The target is thioredoxin from Bacteroidota.

Target sequence: MVEDHEKILTLTDKNFQQQTRNKIVLIDFWASWCAPCRMMAPVLNDVAKELNGNSLVGKVNIEQYQSLAQRFGVRSIPTLILLKNGIEVNRFVGVKSKDFLLQQIGKV

Starting binder sequence: QKYKDLKKFKKDLDAMMKDAKPDLDPKNAKKFKKEAEKLYKKFKKGKISVKEFNKEFNKLAEKYGFHNMSLYVPLQ

This is the structural model for those sequences.
């Protein structure tokens, strides 16, 4: 099991608003039983290593925080949601490459 | 929203299949949907937990080549 990079935010009901305001955050919605979600872990670590400044990677465990999954209408996982200042600007369903994600983050 | 309605489960399943594997052979698509519905009915009858359903559903999906995503059945 690949350990998350130190820059990756663990997002919860309590910290979500604070951690996503005034920032660009790519959020990975995941669960422990989800095999393709595990494929995203090393990809997101690589993305996090290349991000600087106002752009961050966060993770929401949908097993623990169903209310966040419901708020964003997440029906399948992995789902990656790109927020700018707490507002959804894009979403990507399924496994995505590092280069694709970096390119999408760069457009905002 | 809970997956108490088979109709809603089928709709979400169709959406997942279109997103993950739009070119799946219709014969295999029909088989996968039939097996997934059987599994959902076990969950609805209380024979398996939502955690067991999600685990078994994802095994079934992998058998049919759905490696890109997993359908999420909301927890209680």
């Amino acid at each position: 099991m690949v350990e998350d990079h130190e820059k990756i935010l663990t997002l919860t009901d309590k910290n979500f608003q604070q951690q996503t305001r005034n920032k660009i955050v790519l959020i990975d919605f995941w669960a422990s039983w989800c095999a393709p979600c595990r494929m995203m872990a090393p990809v997101l670590n690589d993305v996090a290593k290349e991000l600087n400044g106002n752009s961050l990677v966060g993770k929401v465990n949908i097993e623990q925080y169903q209310s966040l999954a419901q708020r964003f209408g997440v029906r399948s996982i992995p789902t990656l949601i790109l927020l700018k200042n707490g507002i959804e600007v894009n979403r990507f369903v399924g496994v995505k490459s590092k280069d694709f994600l970096l390119q999408q983050i760069g457009k905002v | 929203q809970k997956y108490k309605d088979l109709k809603k489960f089928k709709k979400d399943l169709d959406a997942m299949m279109k997103d993950a594997k739009p070119d799946l052979d219709p014969k295999n698509a029909k088989k996968f949907k039939k097996e997934a519905e059987k599994l959902y009915k076990k969950f609805k009858k209380g024979k398996i937990s939502v955690k067991e359903f999600n685990k078994e559903f994802n095994k079934l999906a992998e058998k049919y080549g759905f490696h890109n995503m997993s359908l999420y059945v909301p927890l209680q």

Nothing here was measured experimentally; all structures and binding effects are computational predictions.

The starting binder serves as the template, the best design so far. L71I/L75M alters two of its loop residues: Leu71, which grazes target Trp33, Arg75 and Ser76, and Leu75, which rests against target Gln66. The pair yields a binder predicted to be looser. No reliable docking emerges, so these conservative changes have no evident structural explanation.

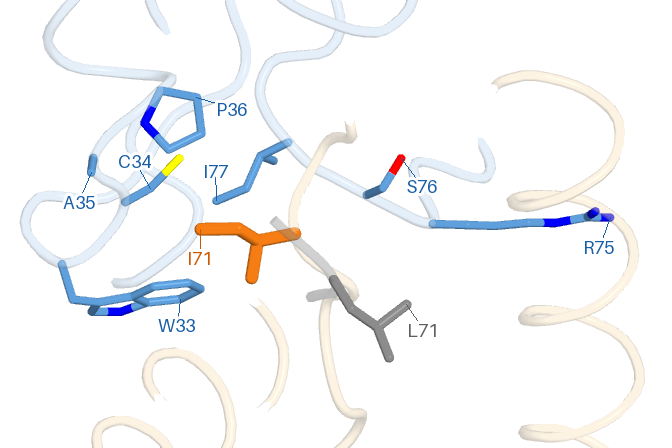
L71I near target Trp33, Arg75 and Ser76, with the old side chain gray, the new one orange and target residues blue. Only one of the repeated predictions is pictured each time, with dashes for its possible hydrogen bonds; the text follows the consensus of the predictions, so the two can differ.

N68I/L75F replaces the same Leu75 along with Asn68, which lies against target Gly94 and hydrogen-bonds to the Val95 backbone. With these substitutions, the modelled complex seems much more loosely bound. Its geometry is uncertain, but isoleucine keeps only the backbone's ability to hydrogen-bond, so losing the side-chain amide may contribute.

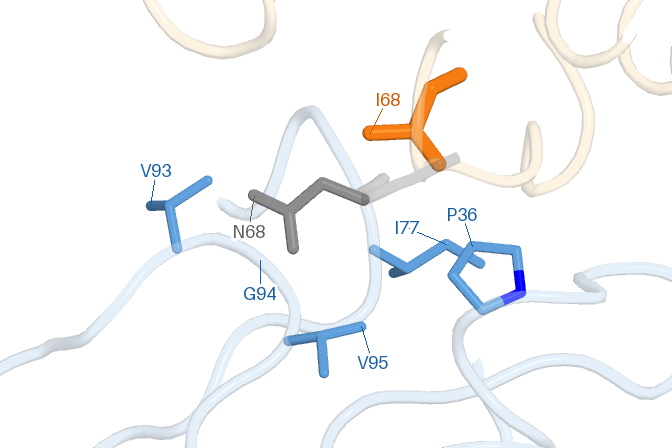
N68I, overlaid on the template's pose, near target Gly94 and Val95.

N68D/P74G changes Asn68 again, together with Pro74, which has no lasting target contact. The variant is predicted to bind less avidly than the template and cannot be placed with confidence. Aspartate lacks the amide's hydrogen-bond donor, and glycine may make the loop too flexible.

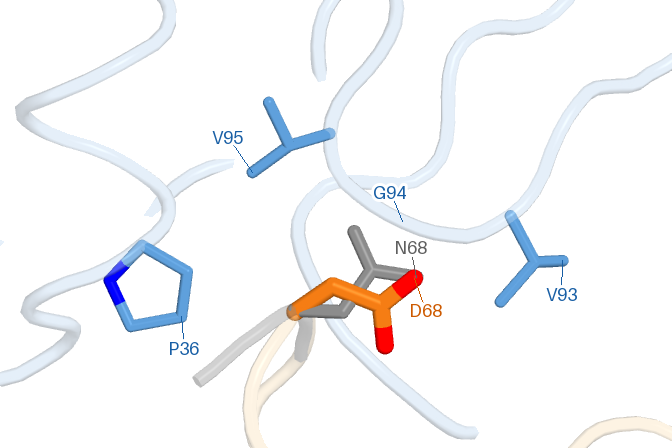
N68D near target Val93, Gly94 and Val95.

D12N/N54R/N68D/L75F combines changes at Asn68 and Leu75 with two in the helices: Asp12 forms a salt bridge with target Arg75, and Asn54 touches target Trp33. Owing to these substitutions, the complex is expected to weaken. No dependable pose is found. Neutralizing Asp12 removes a favorable charge pairing, though any of the four could be responsible.

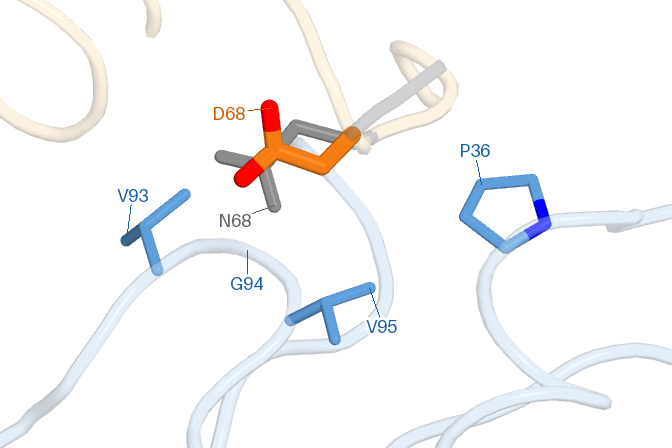
N68D with target Pro36, Gly94 and Val95.

Q1Y/N54W places aromatic rings at Gln1, which makes no steady target contact, and at Asn54, beside target Trp33. It yields a far looser binder in the prediction, with no clear binding mode. Tryptophan could in principle stack on Trp33, but may be too bulky here.

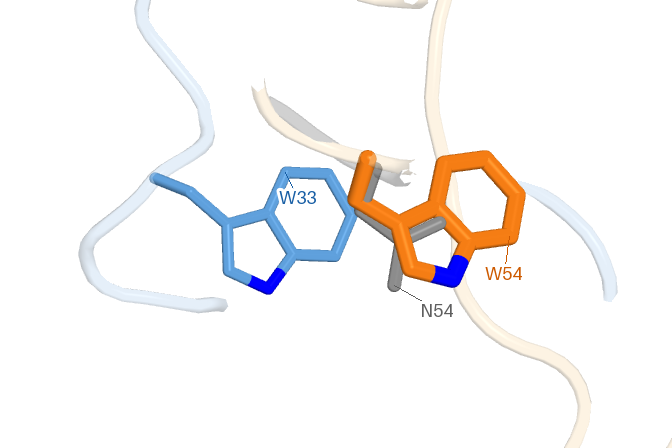
N54W, overlaid on the template's pose, beside target Trp33.

S70I/Y72F alters two residues that form backbone hydrogen bonds, Ser70 with target Ile77 and Tyr72 with target Arg75; Tyr72 also contacts target Ile62, Ala69 and Arg75. With this pair, the modelled complex seems more tightly bound, and the variant becomes the template. Both hydrogen bonds persist. Ile70 adds packing against target Trp33, Cys34 and Pro36, while Phe72 meets target Ile62 and the stretch from Val74 to Ile77. These largely nonpolar surfaces probably suit side chains without hydroxyls. The binder also shifts: its Ala15 and Met16 reach target Arg75 and its Asp19 reaches Arg91, while Asn54 and Asn58 leave Trp33 and Lys8 moves away from the like-charged Arg75.

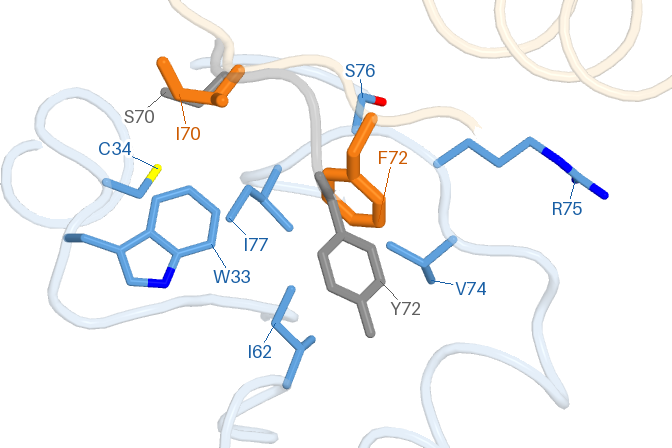
S70I and Y72F among target Trp33, Cys34, Ile62 and Ile77.

I70R/L71F replaces the newly packed Ile70 and its neighbor Leu71, which only skims target Arg75 and Ser76. The variant is predicted to bind less avidly than the template. Arg70 retains the same contacts and Phe71 gains none, while binder Ala15 loses target Arg75. A charged group may be poorly accommodated on the nonpolar patch around target Pro36.

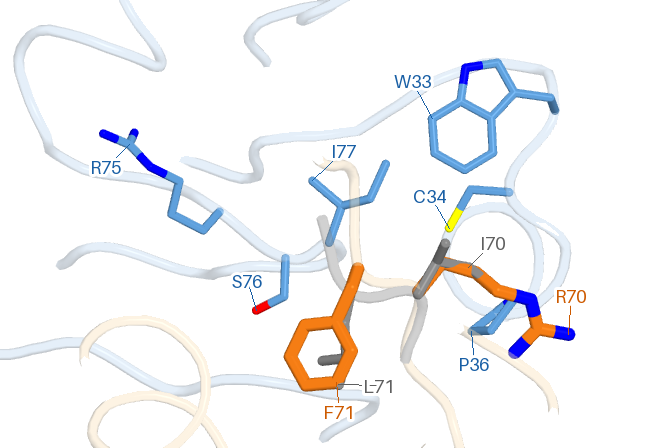
I70R and L71F near target Trp33, Pro36 and Ser76.

M69T/I70E changes Met69, which lies on target Val93 and Gly94, and Ile70, on the Pro36 patch. Owing to these substitutions, the computed complex weakens sharply. The pose is unresolved; plausibly, a shorter polar residue and a carboxylate both give up hydrophobic packing.

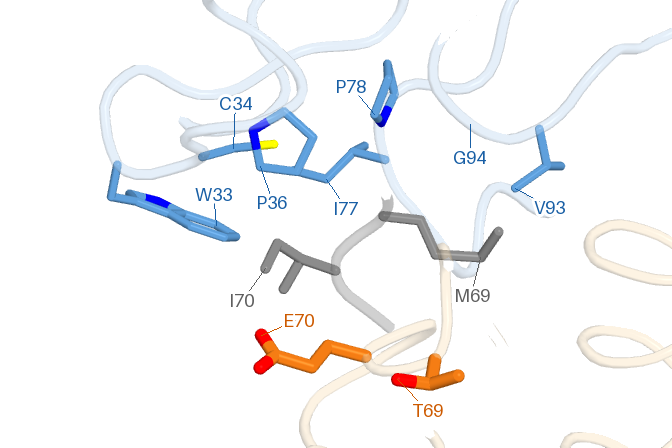
M69T and I70E, overlaid on the template's pose, near target Pro36, Ile77 and Val93.

A15T/M16F enlarges two first-helix residues that contact target Arg75. It yields a binder predicted to be much looser, without a trustworthy docked structure. The phenyl ring may crowd the interface, or threonine's polarity may be unwelcome.

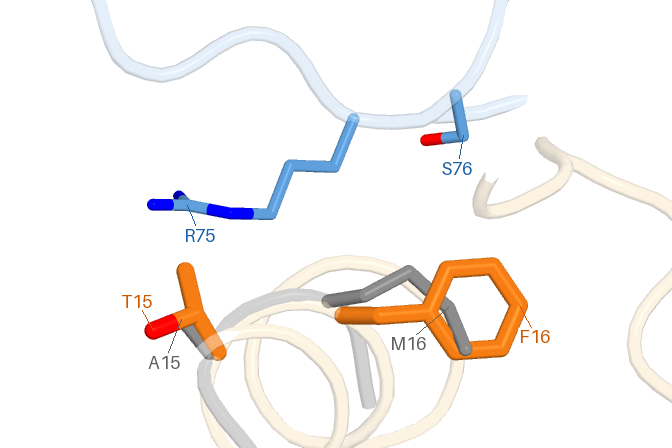
A15T and M16F, overlaid on the template's pose, near target Arg75 and Ser76.

A15V/F72L alters Ala15, against target Arg75, and Phe72, which spans target Ile62 and Val74 through Ile77. With these substitutions, the modelled complex seems more tightly bound, and both enter the template. Val15 still touches Arg75. Leu72 keeps its backbone hydrogen bond and its packing against target Arg75, Ser76 and Ile77, but gives up Ile62 and Val74. The contacts do not explain the gain.

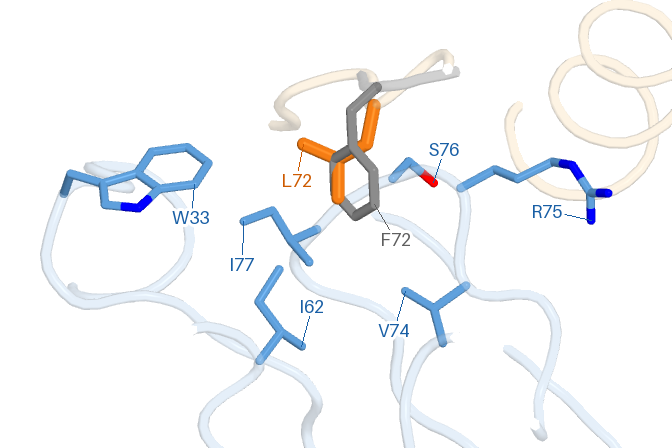
F72L among target Ile62, Arg75, Ser76 and Ile77.

L13F/V15A/I70F/L72F reverses both of those changes and also replaces Leu13, which has no stable target contact, and Ile70, now resting on target Pro36. The variant is predicted to bind far less avidly than the template, and its placement is uncertain. Because Ala15 and Phe72 docked well together earlier, suspicion falls on the added rings at positions 13 and 70.

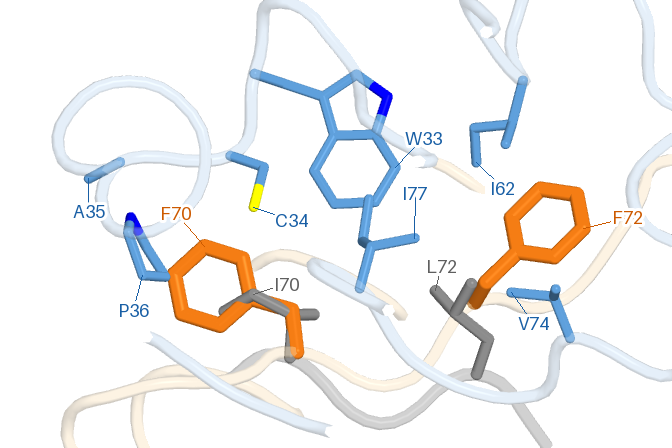
I70F and L72F near target Trp33, Pro36, Ile62 and Ile77.

E62L/I70V changes Glu62, a helical residue making no consistent target contact, and shortens Ile70 at target Pro36. The complex is expected to hold about as well as before, and the template is kept. Leu62 likewise finds no partner, while Val70 touches target Trp33 and Pro36 and preserves the hydrogen bond to Ile77. A smaller branched side chain appears sufficient.

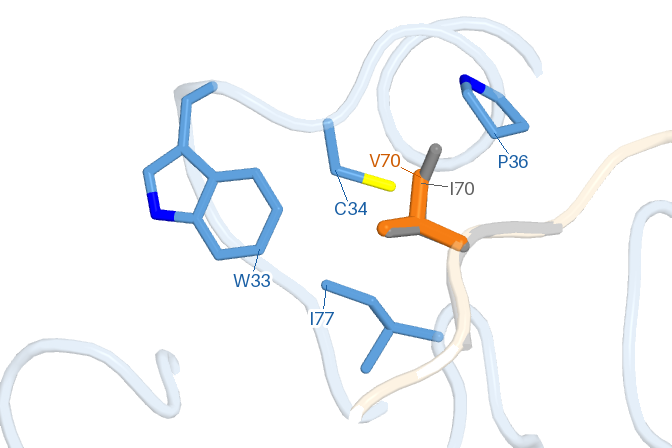
I70V beside target Trp33, Cys34, Pro36 and Ile77.

L72F/L75E replaces Leu72, on target Arg75 through Ile77, and Leu75, which in this template lacks a steady target contact. It yields a much looser binder in the prediction, with no convincing pose. Phenylalanine has been accommodated at position 72 before, making the new charge at 75 the likelier cause, though this is not tested alone.

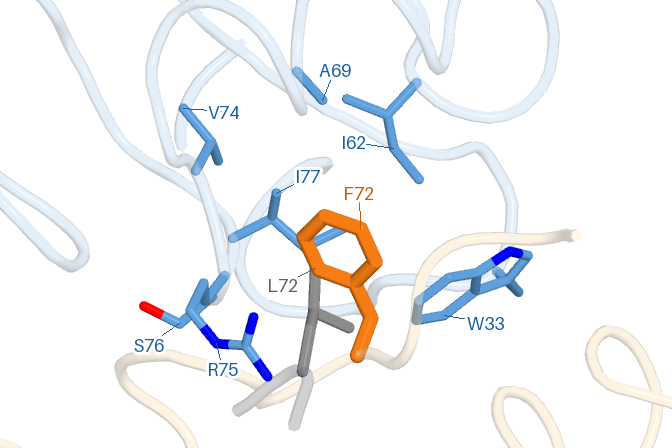
L72F among target Ile62, Ala69, Val74 and Ile77.

D12E/A20V/M69Y/I70Y enlarges Asp12, salt-bridged to target Arg75; Ala20 and Met69, both against target Val93; and Ile70, against target Pro36. With these substitutions, the modelled complex seems far more loosely bound. No orientation is well supported. Adjacent tyrosines may overfill the space where the loop approaches the target backbone.

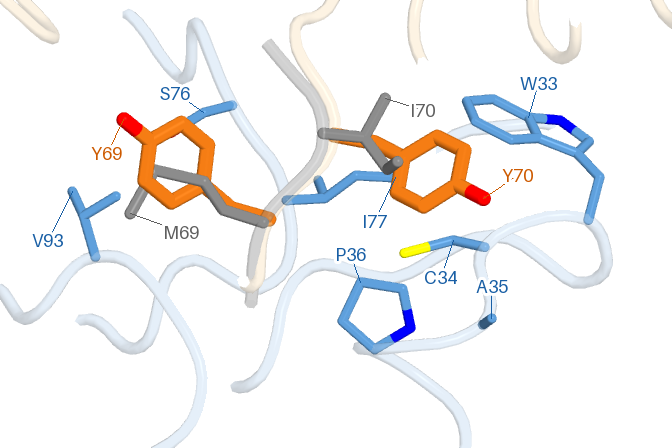
M69Y and I70Y near target Trp33, Pro36 and Val93.

N58A/I70V/L72F/P74T changes Asn58 and Pro74, neither in steady contact with the target, along with Ile70 at target Pro36 and Leu72 at target Arg75 through Ile77. The variant is predicted to bind more avidly than the template and replaces it. Both central backbone hydrogen bonds survive as the pose shifts. Val70 meets target Cys34, and Phe72 extends its contacts to target Trp33, Ile62, Ala69 and Val74. Thr74 packs against target Gln66 and Gln70, hydrogen-bonding to the latter. Binder Ala58 and Asn54 settle on target Trp33, and Lys8 meets Arg75 despite their like charges. Binder Val15 and Met16 leave Arg75, and Asp19 loses a salt bridge to target Arg91. The fuller packing and new polar contact probably outweigh these losses, but no single substitution can be credited.

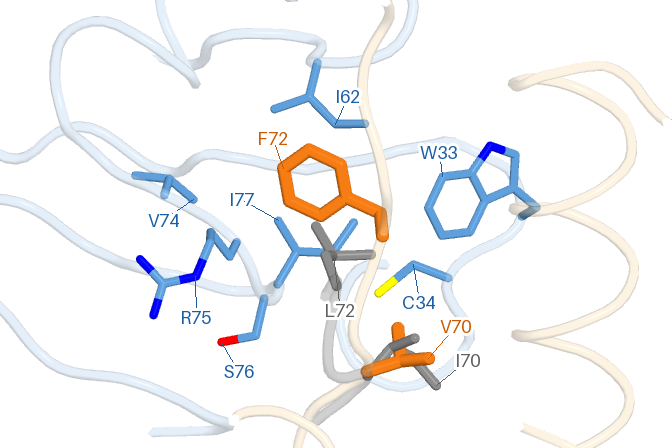
I70V and L72F among target Trp33, Cys34, Ile62 and Ile77.

V70I/L71Y alters Val70, against target Cys34, and Leu71, which brushes target Arg75 and Ser76. Owing to this pair, the computed complex weakens greatly. Ile70 adds target Pro36 and Tyr71 packs against Arg75, while binder Lys8 stops packing there. Isoleucine and valine seemed comparable earlier, so tyrosine is the more likely liability, although the contacts offer little explanation.

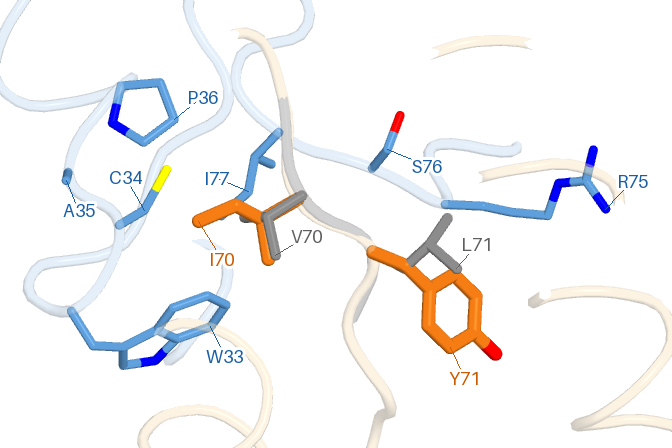
V70I and L71Y near target Cys34, Pro36 and Arg75.

D12I/K55Y replaces Asp12, the salt-bridge partner of target Arg75, and Lys55, which lies against target Trp33. It yields a binder predicted to be far looser. Tyr55 maintains the Trp33 contact, but Ile12 no longer engages the target. Binder Lys8 also leaves Arg75, and Thr74 loses target Gln66. Removing the salt bridge plausibly unseats this side of the interface.

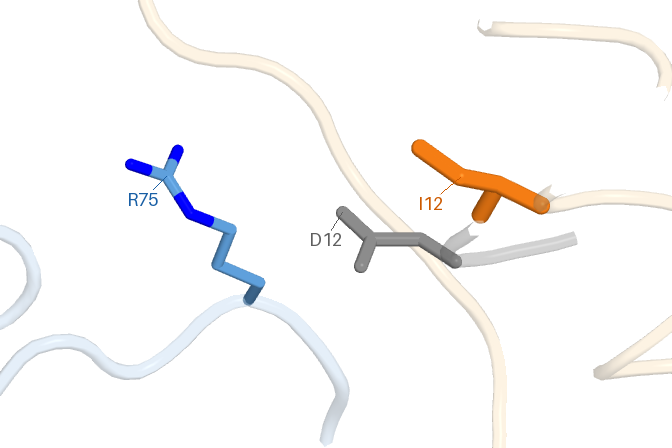
D12I beside target Arg75.

The best design overall is the N58A/I70V/L72F/P74T variant, which differs from the starting binder by A15V/N58A/S70V/Y72F/P74T. It has a confidently modelled interface and is predicted to bind much more tightly than the start.

Final binder sequence: QKYKDLKKFKKDLDVMMKDAKPDLDPKNAKKFKKEAEKLYKKFKKGKISVKEFNKEFAKLAEKYGFHNMVLFVTLQ

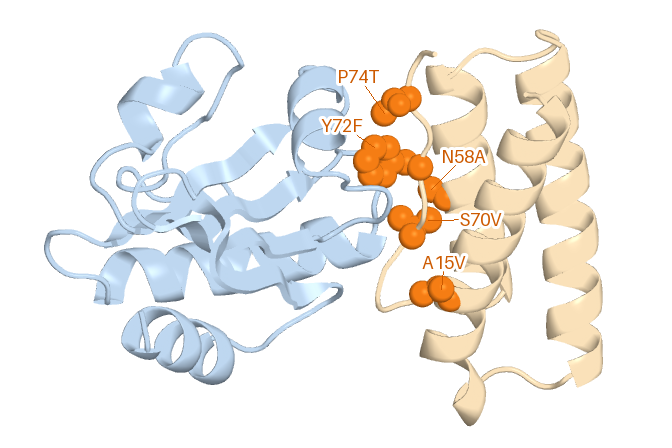
The final complex, with the target pale blue, the binder pale orange and side chains that differ from the start as orange spheres.

The predictions favor a binder loop whose backbone pairs with the target's: position 68 with Val95, 70 with Ile77 and 72 with Arg75. Binder position 70 suits valine or isoleucine near target Cys34 and Pro36. Position 72 suits a hydrophobic residue, either leucine or, in the best design, phenylalanine reaching target Ile62 and Val74. Around this core, the preferred binder keeps Asn68 by target Val95, Met69 on Val93 and Asp12 paired with Arg75. It also sets Ala58 against target Trp33 and offers Thr74 as a hydrogen-bond partner for Gln70.

The predictions disfavor variants with charged or aromatic residues at binder position 70, rings at 71, or replacements of Asp12, Asn68, Met69 or Leu75. Because every substitution was made alongside others, these preferences are inferences from combinations.